The binder in this study came to cover a stretch of helices and connecting loops on a PRD domain protein (TIGR03582 family) from Dielma fastidiosa. That surface mixed hydrophobic side chains with polar and charged ones. The binder was an antibody Fv, with residues numbered sequentially along each chain. Nothing was measured in the laboratory: all structures and effects on binding were model predictions.

Target, possibly one domain of the full protein: MKLKYLDTILNNSDVSAEVSEEIVRCMKQVDEKLKQLKIEFSDENAEMVFTNHLVALTKRILSKEFIPDLDDSLMEGVSLQAMQLSEELVKDLFESHGCEVNKSELFLVATHIQLYLENRKDGKNNE

Starting design: VH: EVQLVESGGGVVQPGRSLRLSCAASEFTFSKYAMHWVRQAPGKGLEWVALISSDGKQKYYADSVKGRFTISRDNSKNTLYLQMNSLRAEDTAVYYCARGSQIGAPAFGGMDVWGQGTTVTVSS VL: EIVMTQSPAFMSATPGDKVNISCKASQDVVQYLNWYQQKPGEAAIFIIQEVLLRLPGISPRFSGSGYGTDFTLTINNIESEDAAYYFCLQGFFYPLTFGGGTKVEIK

Predicted structure:
Amino acid sequence: MKLKYLDTILNNSDVSAEVSEEIVRCMKQVDEKLKQLKIEFSDENAEMVFTNHLVALTKRILSKEFIPDLDDSLMEGVSLQAMQLSEELVKDLFESHGCEVNKSELFLVATHIQLYLENRKDGKNNE
Amino acid sequence: EVQLVESGGGVVQPGRSLRLSCAASEFTFSKYAMHWVRQAPGKGLEWVALISSDGKQKYYADSVKGRFTISRDNSKNTLYLQMNSLRAEDTAVYYCARGSQIGAPAFGGMDVWGQGTTVTVSS
Amino acid sequence: EIVMTQSPAFMSATPGDKVNISCKASQDVVQYLNWYQQKPGEAAIFIIQEVLLRLPGISPRFSGSGYGTDFTLTINNIESEDAAYYFCLQGFFYPLTFGGGTKVEIK
């Protein structure tokens, strides 16, 4: 996750300076987790979309107002591995803010992780 | 370059059927969800249907549910729309469109569109 | 079904203007709001994915903003080639729904 995406996203967001600073701290913690899990996006567009999602998730965690229950049909193609990586990536983000881990939020993060898993296979073959 | 080419449009009377086809090329068709979108003359865009990459999940606009069937043949790189019980309000240009993300049917929108095929339903 | 309300339905602009097109969702669609440009007789062109992501080849004069229910497409320093219909699309709930469109003319 690159800080240049975060600046763009926050400049377009309607959040206070204090909320913006907390989001930056949270994103740095998530970035450390990405490195530990060796999650790397080869496509800059996919990386920006994922970063935007994580910022939006962090806003929802800070406000404790989570997404509506998702229709499971929107989650086509999400593997058990993607779900496990999703939880590992964001569990501490929930818990450090006094939130129970929300399953619908995990599924949504997992859709981006699933794209990483598919692109990792294709990216290795494109060298 | 990625290409989508629709065919099968024509003029038909109300109550009749048509089958539209969309030939895909220059990308791995089986990795992408596919959509149909239509546009009535002088009107805006209306999403019609979506089919998942493996063909197992299908979704429809309320206006066509029960009358239209989306399908795909991944071995032929072809998307289909079977349109039954056609009505005058189904008159439109029908576009085939590719979902913008591998495996994710709706979130990222539709990145490649065909040029459309015209369906006219009139008595 | 989620209703997407665009405003204005029509606008006229002068080259160099800054143009804002509004899209409002009847329910929270989070960030799953996309923008399309359509010129007469052509298929739509994808310009902005998921509020913020400008697609390859799209001029940096285009930008998007918003979250949840209220979204804006901004065209800075508008040019004659930008005359088109603009549509928003929500991708969060089935059925997917487009806004009614905004026709932009350049004088």

## Step 1: Heavy-chain S53T

What heavy-chain S53T did to predicted binding was leave it about as it was. Threonine added a methyl group in CDR-H2 while keeping the hydroxyl. Neither the starting design nor this variant settled into a reliable pose, so there were no contacts to compare, and the edit was dropped.

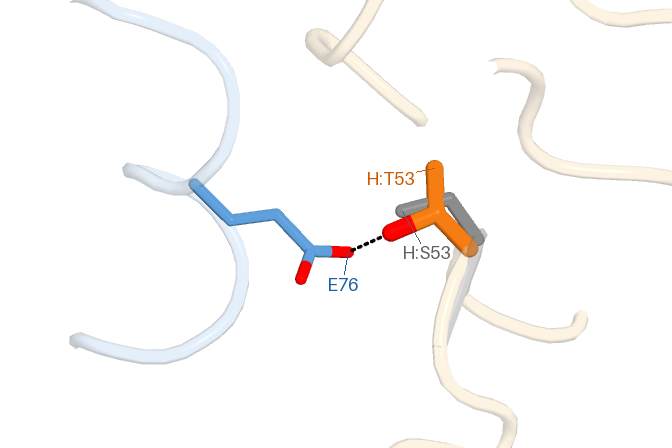
Heavy-chain S53T and target Glu76, with the old binder laid onto the new pose; close-ups show old side chains in gray, new ones in orange and target residues in blue. Here and below, any dashes link polar atoms that lie close in one sampled model; the text counts only contacts that most of the models share.

## Step 2: Heavy-chain D54Y

In our calculations, heavy-chain D54Y was predicted to leave binding roughly unchanged. It exchanged a negative charge in CDR-H2 for an aromatic ring, but the binder's placement remained uncertain. The starting design stayed the best design so far.

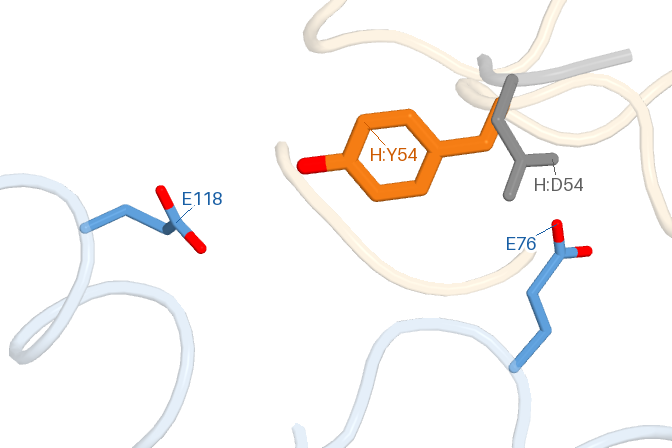
Heavy-chain D54Y with target Glu76 and Glu118.

## Step 3: Light-chain Y94F

Against the best design so far, light-chain Y94F likely tied on predicted binding. This CDR-L3 edit removed only a hydroxyl. Without a dependable pose, the tie said little about that group's role, and tyrosine was retained.

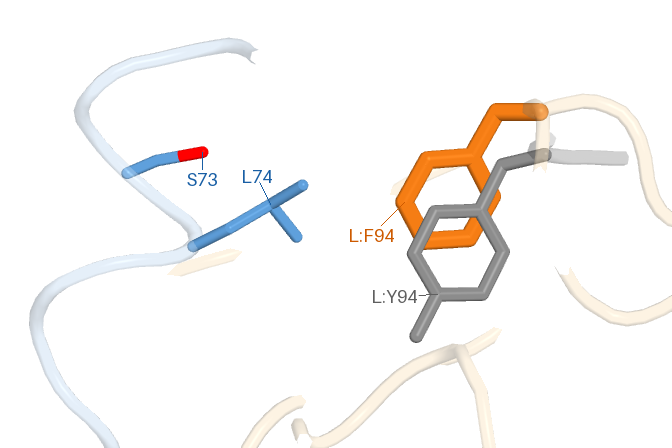
Light-chain Y94F with target Ser73 and Leu74.

## Step 4: Heavy-chain S53H + light-chain V30L

With heavy-chain S53H + light-chain V30L in place, the modelled binder roughly matched the best design so far. Contacts could now be read, though they were sparse. The histidine found no consistent partner, and the leucine in CDR-L1 only grazed target Arg60 and Leu108. Such light contact plausibly added too little, and neither edit was kept.

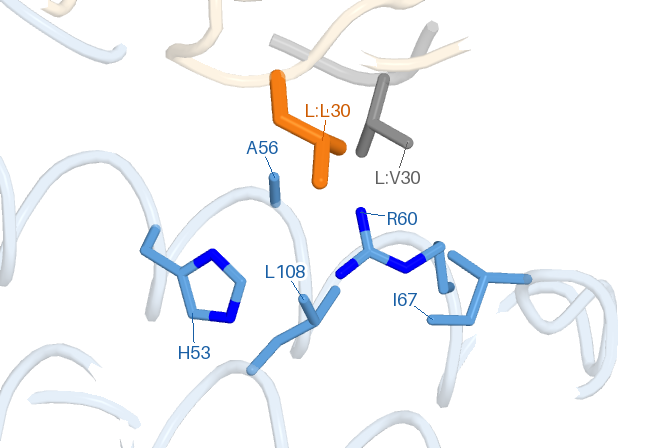
Light-chain V30L with target His53, Ala56, Arg60, Ile67 and Leu108.

## Step 5: Heavy-chain Q101D

For the heavy-chain Q101D variant, we expected weaker binding than for the best design so far. The edit shortened a CDR-H3 side chain and made it negative. Carboxylates are costly to bury without a partner, but no trustworthy pose supported that explanation here. Glutamine stayed.

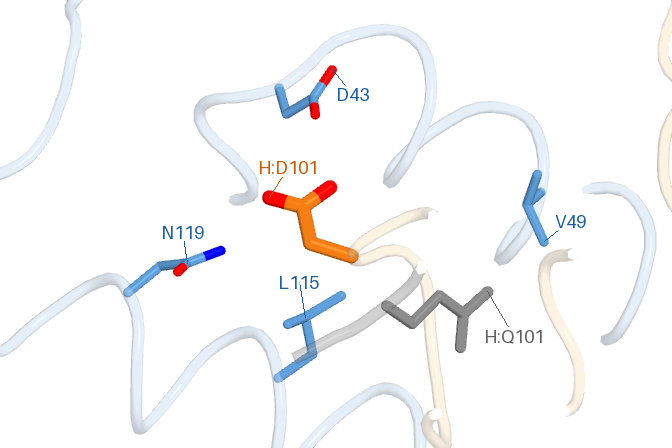
Heavy-chain Q101D with target Asp43, Val49, Leu115 and Asn119.

## Step 6: Heavy-chain D54S + Y59E + light-chain Q31T

What heavy-chain D54S + Y59E + light-chain Q31T did to computed binding was weaken it. CDR-H2 lost an aromatic ring and had its negative charge relocated, while a polar side chain in CDR-L1 became shorter. The pose was still unresolved, so contacts could not explain the loss. All three edits were discarded.

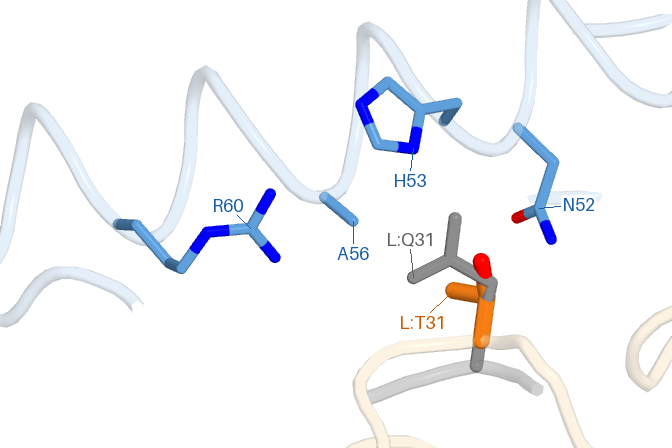
Light-chain Q31T with target Asn52, His53, Ala56 and Arg60.

## Step 7: Heavy-chain F107L + light-chain V30Y

Heavy-chain F107L + light-chain V30Y was predicted to strengthen binding greatly. Where the starting design had no reliable pose, light-chain Tyr30 now lay against target Ile67 and Pro68, and heavy-chain Leu107 in CDR-H3 brushed target Leu108.

A flat aromatic ring suits the nonpolar surface of isoleucine and proline, and tyrosine may have reached a loop that leucine had missed in step 4. The smaller side chain at heavy-chain position 107 may also have let the binder sit closer. Neither edit was tested alone, so the gain belonged to the pair, and both were carried forward.

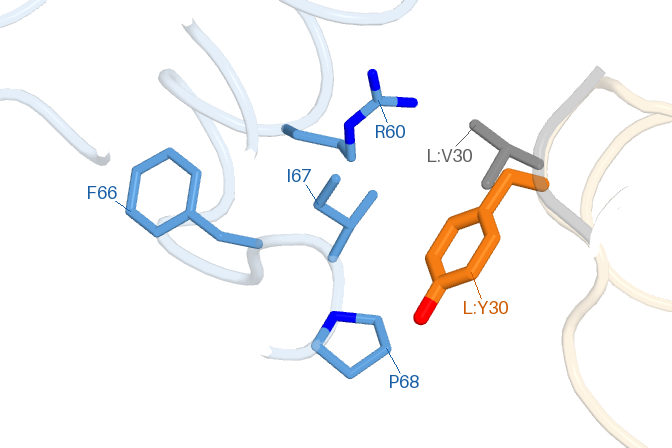
Light-chain V30Y with target Arg60, Phe66, Ile67 and Pro68.

## Step 8: Heavy-chain K31N + S52N + D54G

Against the new best design, heavy-chain K31N + S52N + D54G likely lost on predicted binding. Heavy-chain Lys31 in CDR-H1 had formed a salt bridge with target Asp122, whereas asparagine held no stable contact. In CDR-H2, Asn52 just reached target Glu76, where serine had had no regular partner. Gly54 removed a negative charge close to that glutamate but made no contact itself.

Losing the salt bridge may have outweighed any relief from repulsion, although the glycine could also have loosened the loop. The set was dropped.

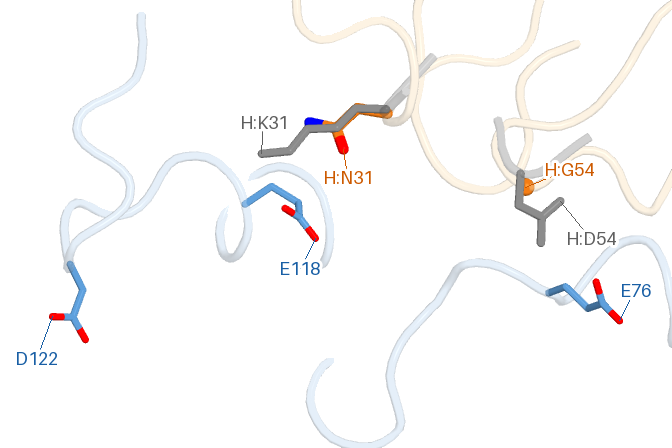
Heavy-chain K31N + D54G with target Glu76, Glu118 and Asp122.

## Step 9: Heavy-chain Y32N + light-chain P56K + F93I

With heavy-chain Y32N + light-chain P56K + F93I in place, the binder fell far short of the best design so far in the model. Heavy-chain Tyr32 had made no lasting target contact, while light-chain Pro56 and Phe93 had only skimmed target Asn45 and Pro68, respectively. Afterwards the pose was no longer reliable.

Those faint contacts did not explain so large a loss. The replaced residues may have supported the antibody's own loop shapes, and all three were retained.

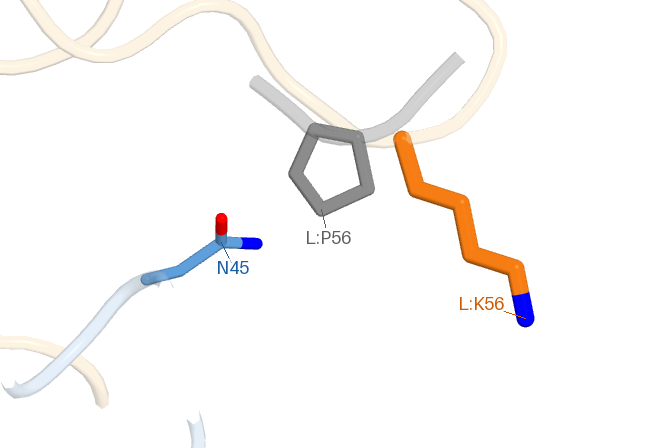
Light-chain P56K with target Asn45.

## Step 10: Heavy-chain Y32D + light-chain Y30R

For the heavy-chain Y32D + light-chain Y30R variant, we expected much weaker binding than for the best design so far. It gave up the ring resting on target Ile67 and Pro68, and no clear pose remained. A flexible, charged arginine was probably a poor substitute on that nonpolar patch. However, heavy-chain Tyr32, despite lacking a firm target contact, had been replaced in step 9 too, so either edit could have mattered. Neither was kept.

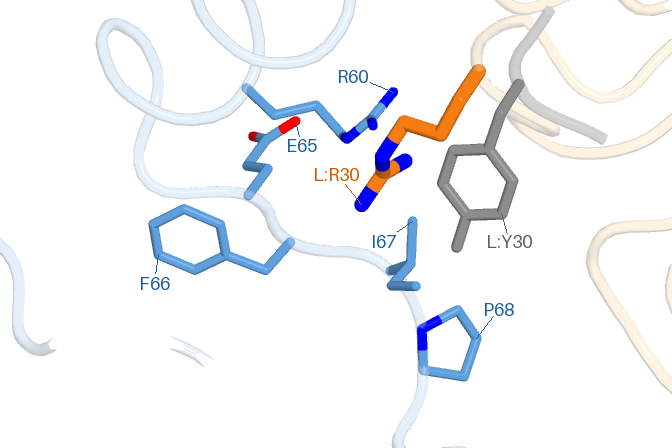
Light-chain Y30R with target Arg60, Glu65, Phe66, Ile67 and Pro68.

## Step 11: Heavy-chain L107W + light-chain Y32V + E50D

What heavy-chain L107W + light-chain Y32V + E50D did to predicted binding was weaken it sharply. Heavy-chain Leu107 and light-chain Tyr32 had both lightly met target Leu108, with the tyrosine also reaching His53. Light-chain Glu50 in CDR-L2 had made a backbone hydrogen bond with target Asn52.

The variant could not be placed with confidence. Tryptophan may have crowded the area around target Leu108, or valine may have left a gap. Backbone bonds need not depend on the side chain, so the aspartate's effect was unclear. All three edits were rejected.

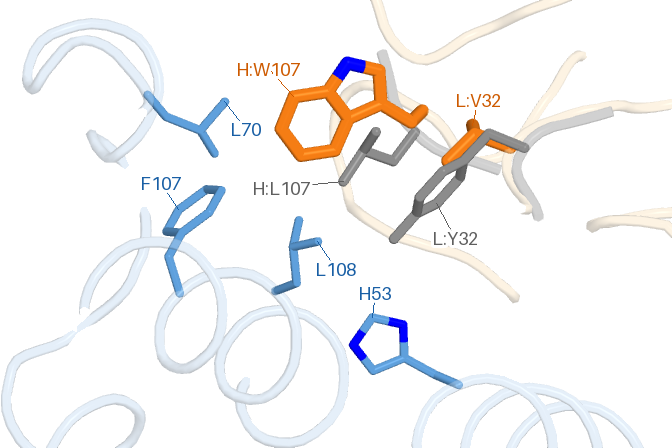
Heavy-chain L107W + light-chain Y32V with target His53, Leu70, Phe107 and Leu108.

## Step 12: Heavy-chain Q101L + light-chain L55R

Heavy-chain Q101L + light-chain L55R was predicted to leave binding about the same. Heavy-chain Gln101 had grazed target Thr111 and His112, and leucine grazed Leu115 instead. Light-chain position 55 stayed in marginal contact with target Asn45. Trading one weak contact for another was consistent with a tie, and the pair was not adopted.

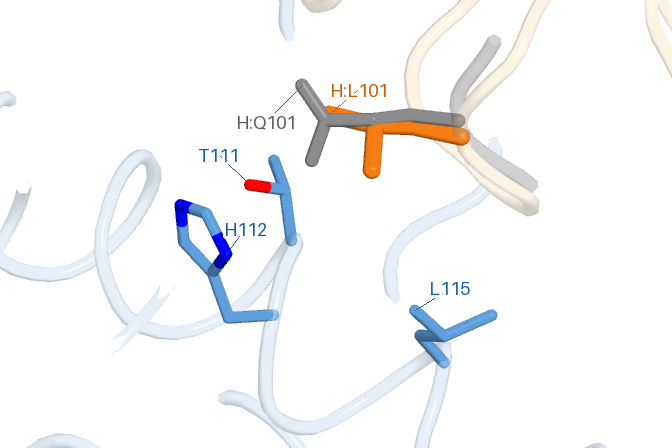
Heavy-chain Q101L with target Thr111, His112 and Leu115.

## Step 13: Light-chain Y30V + Y32R

Against the best design so far, light-chain Y30V + Y32R likely lost heavily on predicted binding. CDR-L1 gave up both the ring on target Ile67 and Pro68 and the ring near target His53 and Leu108, and the pose became uncertain. Valine may have been too short to reach the loop, and arginine ill suited to a leucine neighbor. Their effects could not be separated, and both tyrosines stayed.

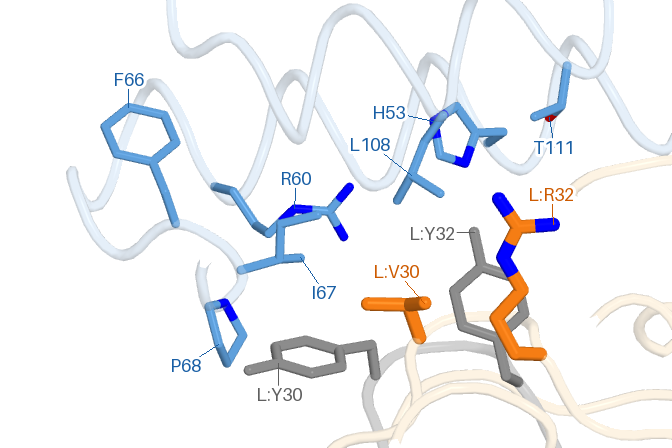
Light-chain Y30V + Y32R with target His53, Arg60, Ile67, Pro68 and Leu108.

## Step 14: Heavy-chain G103F

With heavy-chain G103F in place, the binder outperformed the best design so far in the model. The CDR-H3 glycine had only brushed target Glu76, Gly77 and Val78. Phenylalanine packed against target Gly77, Gln114 and Glu118.

A glycine leaves the target's backbone accessible, and glutamine and glutamate offer nonpolar stems, so the ring probably filled open space between loop and helix. Here the gain could be assigned to a single edit, which was carried forward.

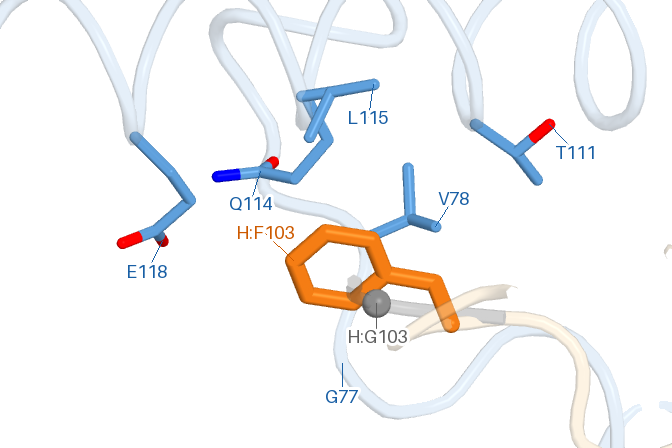
Heavy-chain G103F with target Gly77, Val78, Gln114 and Glu118.

## Step 15: Heavy-chain S53Y + I102P + P105W

For the heavy-chain S53Y + I102P + P105W variant, we expected far stronger binding than for the best design so far. Tyr53 rested on target Gly77, where serine had had no steady partner. Pro102 preserved isoleucine's packing against target Leu115. Trp105 covered target Ser73 and Leu74, whereas proline had merely skimmed Leu74.

Unedited heavy-chain residues also gained contacts. Gln57 met target Glu76, Ala106 met target Leu74, and Gln101 hydrogen-bonded to the backbone of target Thr111. The larger rings probably buried more surface, and moving the proline may have reshaped CDR-H3. No edit could be credited individually, and all three were kept.

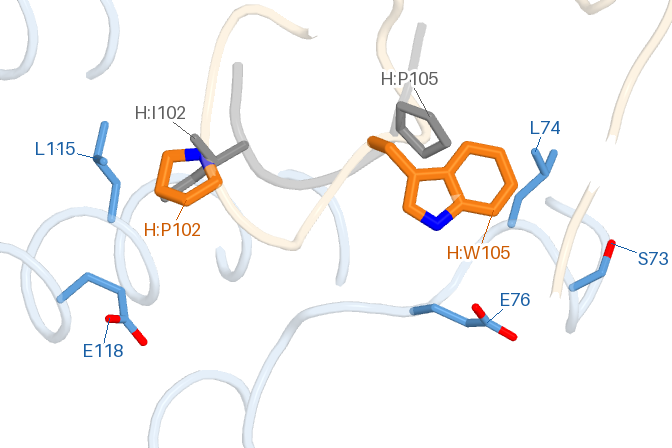
Heavy-chain P105W + I102P with target Ser73, Leu74, Glu76, Leu115 and Glu118.

## What the target wanted

The best design overall carried heavy-chain S53Y + I102P + G103F + P105W + F107L and light-chain V30Y. It had a confidently modelled interface and was predicted to bind far better than the starting design.

Final design: VH: EVQLVESGGGVVQPGRSLRLSCAASEFTFSKYAMHWVRQAPGKGLEWVALISYDGKQKYYADSVKGRFTISRDNSKNTLYLQMNSLRAEDTAVYYCARGSQPFAWALGGMDVWGQGTTVTVSS VL: EIVMTQSPAFMSATPGDKVNISCKASQDVYQYLNWYQQKPGEAAIFIIQEVLLRLPGISPRFSGSGYGTDFTLTINNIESEDAAYYFCLQGFFYPLTFGGGTKVEIK

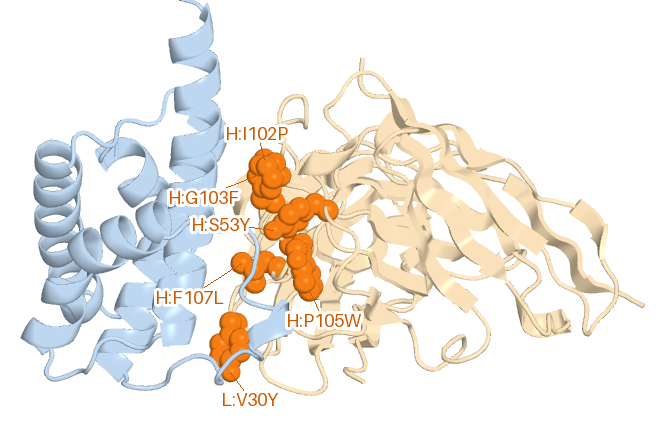
The final complex, with the target in pale blue, the binder in pale orange and side chains that differ from the start as orange spheres.

The predictions favored aromatic rings along the target's Ile67 to Gly77 stretch. Light-chain Tyr30 and Phe92 covered Ile67 and Pro68, heavy-chain Trp105 covered Ser73 and Leu74, and heavy-chain Tyr53 and Phe103 lay on Gly77. Only Phe103 had been tested alone. Compact nonpolar side chains suited the neighboring helix, with heavy-chain Pro102, Ala104, Ala106 and Leu107 meeting target Leu115, Thr111, Phe107 and Leu108, respectively. Light-chain Leu52 and Leu53 extended the packing to target Ile9, Met48 and Val49.

Polar groups completed the modelled interface. Light-chain Gln31 hydrogen-bonded to target His53 and Arg60, and light-chain Tyr32 to His53. Heavy-chain Gln57, Tyr59 and Gln101 bonded to target Glu76, Ser73 and the Thr111 backbone, respectively. Heavy-chain Lys31 supplied a positive charge, finally paired with target Glu118. Heavy-chain Asp54 remained close to the like-charged target Glu76, but no variant that removed it had helped.

The predictions argued against aspartate at heavy-chain position 101. With less certainty, because the edits came in groups, they also disfavored losing heavy-chain Lys31 or Tyr32, placing tryptophan at heavy-chain position 107, and replacing light-chain Tyr30 or Tyr32 with small or charged side chains.